# A nanobody on the C-terminal loops of a pentapeptide repeat protein

The surface covered by this nanobody lies at the C-terminal end of a pentapeptide repeat-containing protein from Nostocaceae. Its loops present leucines and a phenylalanine among asparagines and basic side chains, along with backbone groups available for hydrogen bonding.

Target sequence: MSQHLSSKELGELFFEIDSQPSLKLSELAKTAGLSLAEDYIGADLSDEDLSEDNLSNANFTGANLSNAKLHKTNLSGAILNNADLRNANLSDSNLSDTDLSNANLSGANLFHANLNNSNLKNANLRLR

Starting nanobody: EVQLVESGGGLVQPGGSLRLSCAASGRTDSIDVMAWFRQAPGQEREFVAGIIIAFETLLYADSVRGRFTNSRDNSKNTLYLQMNSLRAEDTAVYYCAAIVDLDGSNPHDPDDYDYWGQGTLVTVSS

In silico complex, binder last:
């Protein structure tokens, strides 16, 4: 079973991302010896700028991605089951083959996102 | 409250093209998703192409990507399916369908659609 990042470890990642704005999460994870498939379950990535990153096949089950910037981000094949994506910017992102079941997408911007073969069952997607 | 009427089906040779139309009427401003499904004899209905209207998000089944194109007219009350490079396996009855409230629904699941047209037959045969 993969380990969740502690609040302390997540805070350290946020600080490093904020102090190096050109450094992407995928690069930081590789440098820190973390796995996108295992180490971000339940992670608090709220308000983070993850735009234009390659996060394909990442496991974000139950992660907090509320208000995250995910513009043009490759999330193909990602597991986003039960993730909090409220008010996230997912415009032009690749969400193909994702599991978004039970995700909270309330207020999210999905303009021109690729949702081919995605599972949106029971996702909160209030548009009106 | 929503009525969907398909047109444009017919007989075409392999490699040919057809353009299907789905005219929506009634309370069309309440529609979140419009889509095309198809059903060949002895098969279940399968998703072909769709649009999530508020986000202009176009969805395509893998089997048709690159050959079929969804578009809407200026009024956005009519959904078109431009079908190019048609193959024998594209032979089916094509249905237009709509979801009124996408919240909790999966656009790839035919059981989540609220309204259906009567269908238009496309036959690809030499």
């Amino acid at each position: 079973m993969s380990q969740h990042l502690s609040s302390k470890e997540l805070g350290e990642l946020f600080f490093e991302i904020d102090s190096q704005p050109s450094l992407k999460l995928s690069e930081l994870a590789k440098t820190a010896g973390l796995s996108l498939a295992e180490d971000y379950i339940g992670a608090d990535l709220s308000d983070e700028d993850l735009s234009e990153d390659n996060l394909s096949n990442a496991n974000f089950t139950g992660a907090n991605l509320s208000n995250a910037k995910l513009h043009k981000t490759n999330l193909s094949g990602a597991i986003l089951n039960n993730a909090d994506l409220r008010n996230a910017n997912l415009s032009d992102s690749n969400l193909s083959d994702t599991d978004l079941s039970n995700a909270n997408l309330s207020g999210a911007n999905l303009f021109h996102a690729n949702l081919n073969n995605s599972n949106l069952k029971n996702a909160n997607l209030r548009l009106r | 409250e929503v009525q969907l009427v398909e047109s444009g089906g017919g007989l075409v040779q392999p490699g040919g093209s057809l353009r299907l139309s789905c005219a929506a009427s009634g309370r069309t401003d309440s529609i979140d998703v419009m889509a095309w499904f198809r059903q060949a004899p002895g098969q279940e209905r399968e998703f072909v192409a769709g649009i999530i209207i508020a986000f202009e998000t176009l969805l395509y089944a893998d089997s048709v990507r690159g050959r079929f194109t969804n578009s809407r007219d200026n009024s956005k009350n009519t959904l078109y399916l431009q079908m190019n490079s048609l193959r024998a396996e594209d032979t089916a009855v094509y249905y237009c369908a709509a979801i009124v409230d996408l919240d909790g629904s999966n656009p790839h699941d035919p059981d989540d659609y609220d309204y259906w047209g009567q269908g238009t037959l496309v036959t690809v045969s030499s």

All structures and binding effects described here were computed, and experiments might show otherwise. Residues are numbered sequentially along each chain, not by an antibody scheme. Each variant was made from the baseline, the best design up to that point, and compared with it.

## CDR3 and CDR2 along the target backbone

The first variant was His108Ser, in CDR3. The histidine lay against target Asn116 and Asn117 and hydrogen-bonded to the backbone of Asn117 and Ser118. Predicted affinity was essentially unchanged, and the baseline stayed. The serine made no lasting contact with the target, which suggests that the histidine's interactions added little net stability.

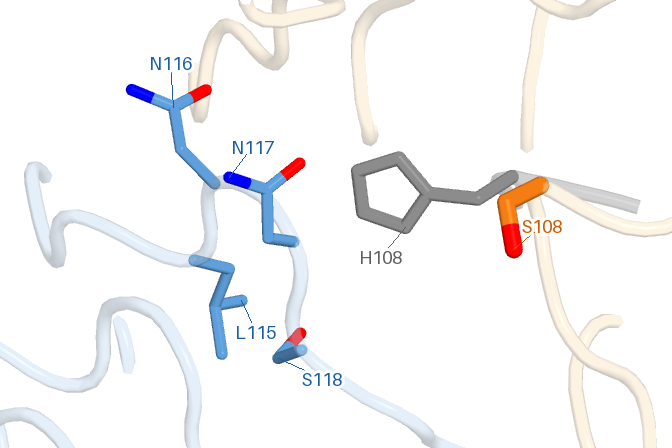
His108Ser near target Leu115, Asn116, Asn117 and Ser118, with the old side chain in gray, the new one in orange and target residues in blue. Dashes in these pictures mark polar contacts in a single prediction; a bond that most other predictions lack is treated as absent in the text.

Glu56Gln+Asp103Gly altered both loops. Glu56 in CDR2 rested on target Phe111, while Asp103 in CDR3 contacted target Leu125 and Arg126 and hydrogen-bonded to the Leu125 backbone. The pair was predicted to destabilize the complex severely. No reliable binding geometry emerged. Losing two acidic groups near a basic surface may have mattered, but the two effects could not be separated.

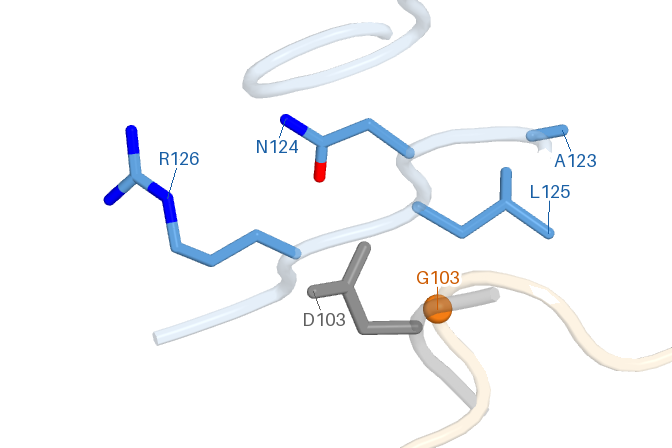
Asp103Gly beside target Ala123, Asn124, Leu125 and Arg126.

Thr57Tyr+Leu58Gln changed neighbors in CDR2. Thr57 hydrogen-bonded to the backbone of target Leu110, and Leu58 only grazed target Asn116. Predicted affinity fell steeply, and the nanobody could not be placed with confidence. Crowding by the aromatic ring was one possibility, although this pair alone could not establish it.

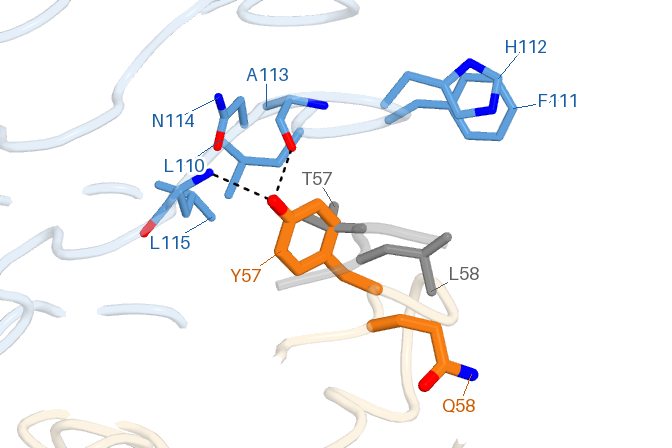
Thr57Tyr+Leu58Gln with target residues Leu110 through Leu115.

In Phe55Leu+Asn106Gln, the CDR2 phenylalanine had covered target Asn109, Leu110, Phe111 and Leu127, its backbone bonded to that of target His112. The CDR3 asparagine had lain against target Leu120 and Lys121. The result was a large predicted loss, with no dependable model of the complex. Leucine offers less surface than phenylalanine and glutamine reaches farther than asparagine, so either could have spoiled the fit.

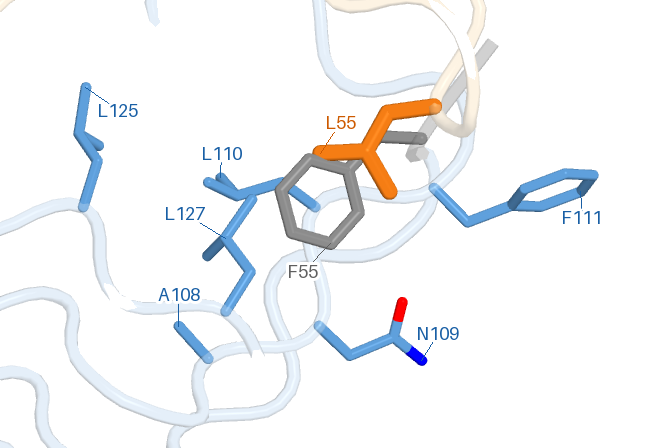
Phe55Leu among target Ala108, Asn109, Leu110, Phe111, Leu125 and Leu127.

Asp103Gly+Asp112Glu removed the binder side chain beside target Leu125 and Arg126 and lengthened one that formed a salt bridge with target Lys121. This was predicted to be highly damaging, and the binding mode became uncertain. Asp103Gly was common to two unfavorable pairs, which made it a suspect, but it was never tested alone.

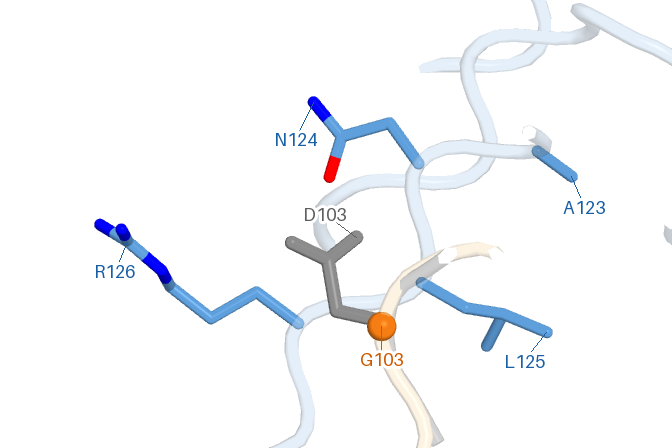
Asp103Gly near target Ala123 through Arg126, with the variant superimposed on the earlier design's pose.

Thr57Tyr was then made by itself, replacing the threonine that bonded to the target's Leu110 backbone. Predicted affinity again dropped sharply, without a trustworthy pose. The tyrosine was therefore sufficient for a loss like that seen with Leu58Gln present, probably because the site had too little room for its ring.

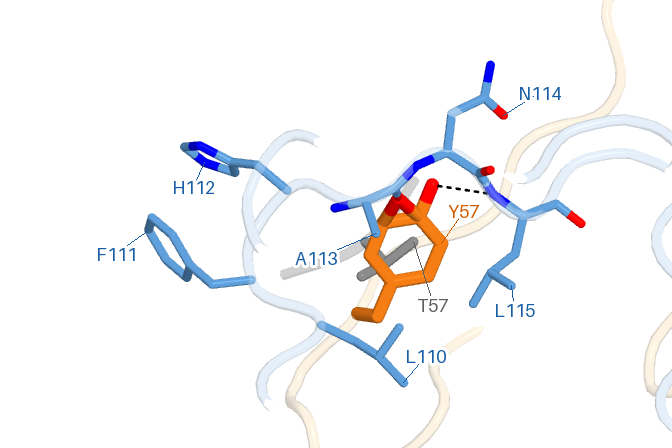
Thr57Tyr beside target residues Leu110 through Leu115.

Pro107Ile replaced the CDR3 proline that sat against target Leu120. It was predicted to destabilize the complex greatly, leaving no well-defined arrangement of the partners. Since isoleucine is also nonpolar, the proline's compact ring and its restraint of the loop backbone may have been what counted. The starting design remained the baseline.

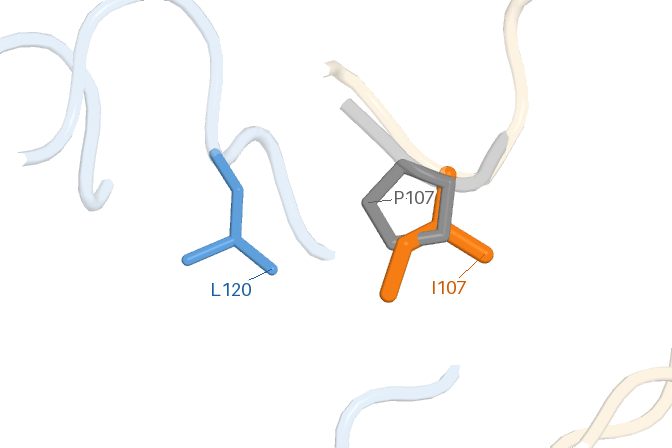
Pro107Ile and target Leu120, with the variant overlaid on the earlier design's pose.

## Light contacts near the target's C-terminus

Ala54Val+Ser105Gly changed residues with only glancing contacts: Ala54 in CDR2 with target Phe111 and Leu127, and Ser105 in CDR3 with target Leu120. A predicted loss followed, and the pair was dropped. Val54 brushed target Leu127, and Gly105 brushed target Ala123 and Leu125. Binder Asp101 gained a salt bridge to target Arg128, but binder Asp103 lost its packing and hydrogen bond with target Leu125, and binder His108 lost its bond to the target's Asn117 backbone. Either mutation might have shifted CDR3.

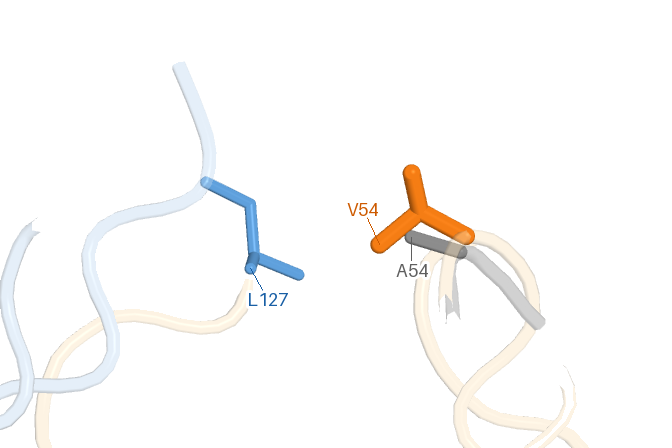
Ala54Val next to target Leu127.

Ser30Asp+Ser105His replaced a CDR1 serine that skimmed target Arg128 and the CDR3 serine near target Leu120. Predicted affinity rose, and this variant became the baseline. Asp30 formed a salt bridge and a backbone hydrogen bond with target Arg128, which also gained a bond from the backbone of binder Val100. His105 lightly touched target Leu120 and Asn122. Charge pairing was a plausible explanation, though neither mutation was isolated.

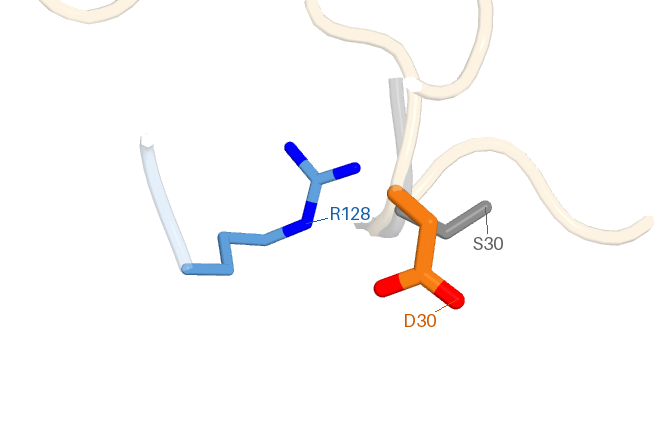
Ser30Asp next to target Arg128.

## The leucine-rich face

Thr57Ala shortened the CDR2 threonine, which in this baseline bonded to the target's Leu110 backbone and packed against target Leu115. The mutation was predicted to be advantageous and was carried forward. Alanine gave up the hydrogen bond and made only faint contacts with target Leu110, His112, Ala113 and Leu115. Together with the tyrosine result, this suggested that small size mattered more here than a hydroxyl group.

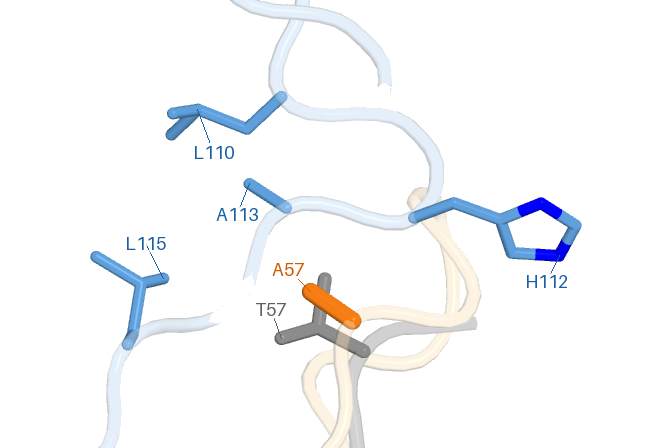
Thr57Ala with target Leu110, His112, Ala113 and Leu115.

Leu102Tyr enlarged the CDR3 residue resting on target Leu125. It brought a large predicted loss and was not kept. The tyrosine still packed there, and binder Tyr60 gained contact with target Asn116. However, binder Asp103 lost its packing and hydrogen bond with target Leu125, and binder Val100 lost its bond to target Arg128. The ring may have displaced the adjoining loop.

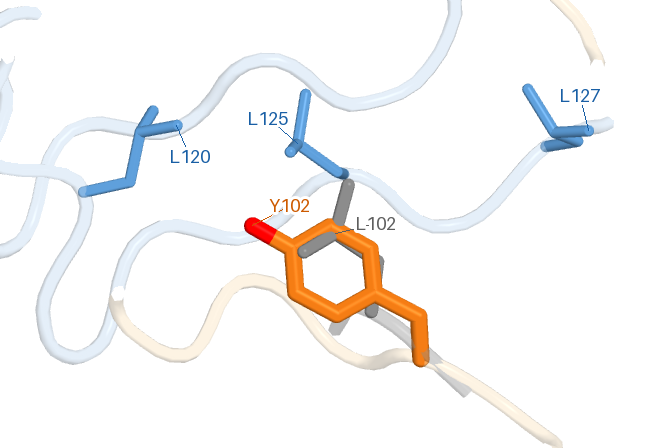
Leu102Tyr with target Leu120, Leu125 and Leu127.

Leu59Ser put a small polar residue where a CDR2 leucine had met target Leu115. It was predicted to stabilize the complex and joined the baseline. The serine retained that contact and added a hydrogen bond to the Leu115 backbone. Binder Ile52 now packed on the same leucine, binder Leu58 paired with it backbone to backbone, and binder Asn106 bonded to the target's Leu120 backbone, while binder His108 released the target's Asn117 backbone. Removing bulk apparently let CDR2 settle closer.

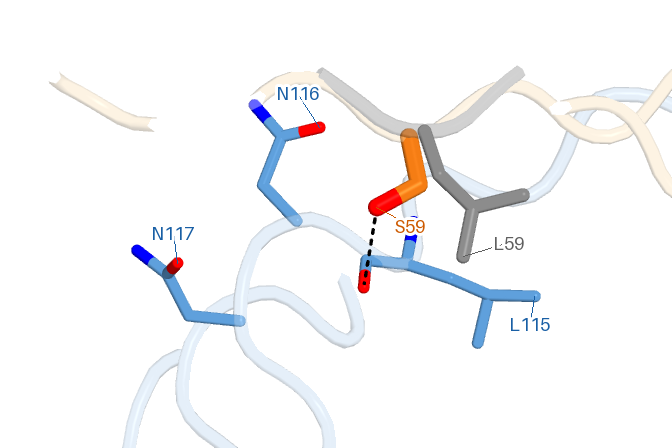
Leu59Ser with target Leu115, Asn116 and Asn117.

Leu102Arg introduced a long, charged side chain at the binder's contact with target Leu125. Predicted affinity fell far below the baseline. The arginine scarcely reached that leucine, binder Asp103 again lost its hold on it, and binder Gly104 lost its backbone bond to target Asn122. Like tyrosine, arginine was probably too large or too polar for this site.

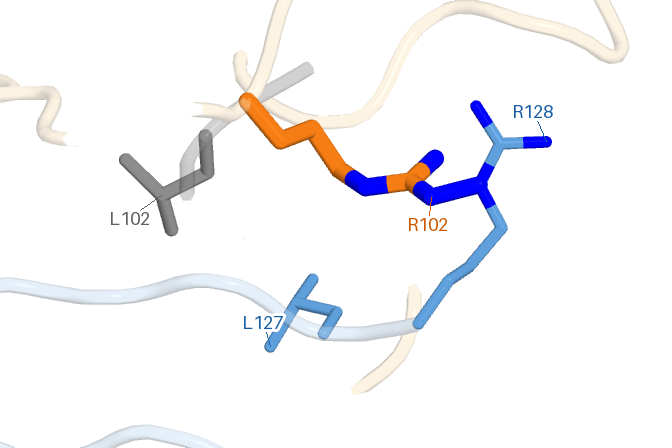
Leu102Arg near target Leu127 and Arg128, with the old binder superimposed on the new pose.

## CDR1 and CDR3 beside the basic residues

Asp32Ile replaced the CDR1 aspartate that, in the current baseline, lay against target Leu127. It was predicted to be very damaging and was discarded. Isoleucine kept no consistent target contact, and binder Asp103 stopped packing on target Leu125. These changes did not fully explain the size of the loss, although the missing negative charge near target Arg128 may have contributed.

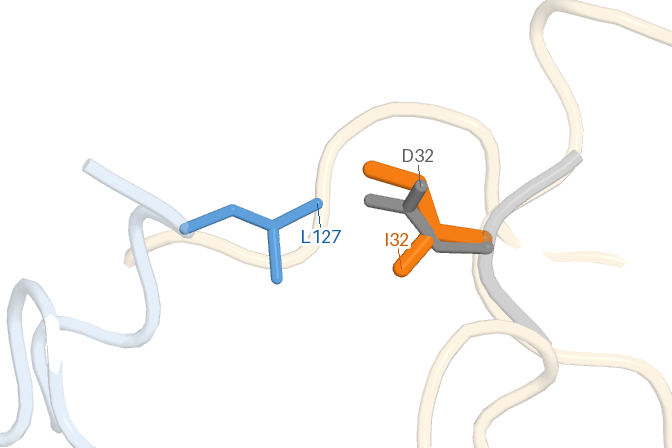
Asp32Ile next to target Leu127.

Asn106Ser shortened a CDR3 residue that by now contacted target Asn119, Leu120 and Lys121, hydrogen-bonding to Asn119 and the Leu120 backbone. The outcome was a predicted loss, and the baseline stood. Serine retained only the Lys121 contact, while binder Asp109 formed a salt bridge to that lysine. The asparagine's amide evidently offered reach and bonding that a hydroxyl could not replace.

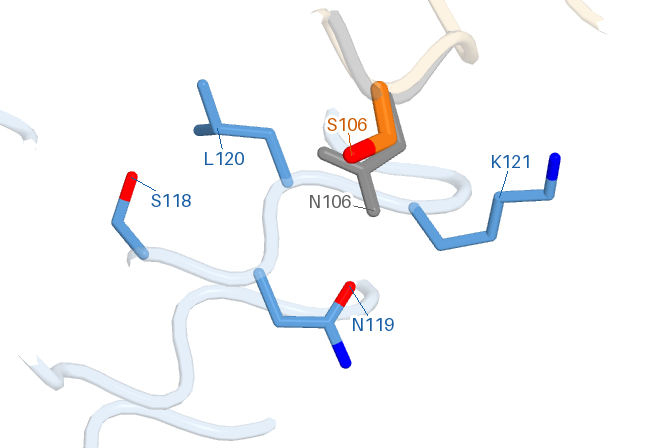
Asn106Ser with target Ser118, Asn119, Leu120 and Lys121.

## The interface as a whole

The best design carried Ser30Asp+Thr57Ala+Leu59Ser+Ser105His. Its predicted binding was much stronger than that of the starting nanobody, and its interface was modelled with confidence. The Asp30 salt bridge was not among its steady contacts, so the lasting role of that residue remained uncertain.

Final nanobody: EVQLVESGGGLVQPGGSLRLSCAASGRTDDIDVMAWFRQAPGQEREFVAGIIIAFEALSYADSVRGRFTNSRDNSKNTLYLQMNSLRAEDTAVYYCAAIVDLDGHNPHDPDDYDYWGQGTLVTVSS

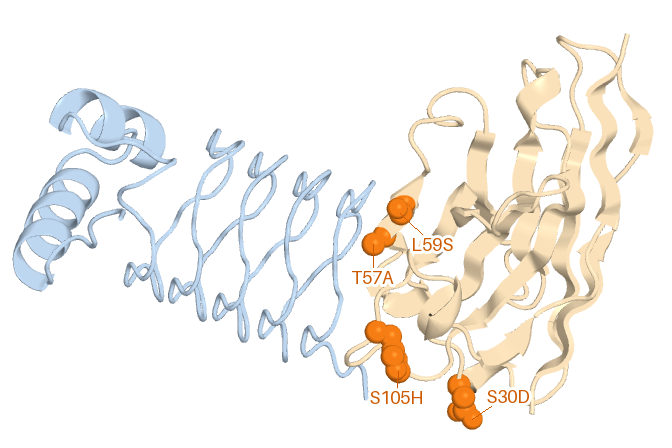
The final complex, with the target in pale blue, the binder in pale orange and side chains that differ from the start as orange spheres.

The predictions favored a close fit to the target's leucines and backbone. In CDR2, this meant small residues, Ala57 and Ser59, near target Leu115. In CDR3, it meant Leu102 on target Leu125, Pro107 on target Leu120, and the amide of Asn106 beside target Asn119. CDR1 did better with Asp32 than with isoleucine at target Leu127, whereas binder position 108 tolerated serine.

Binder Phe55 covered the patch around target Phe111, and binder Asp103 and Asp112 paired with target Arg126 and Lys121. These appeared worth preserving, though each was mutated only in combination. The predictions argued against bulk at binder position 57, large polar side chains at 102, shortening Asn106, and exchanging Pro107 or Asp32 for a branched hydrophobic residue.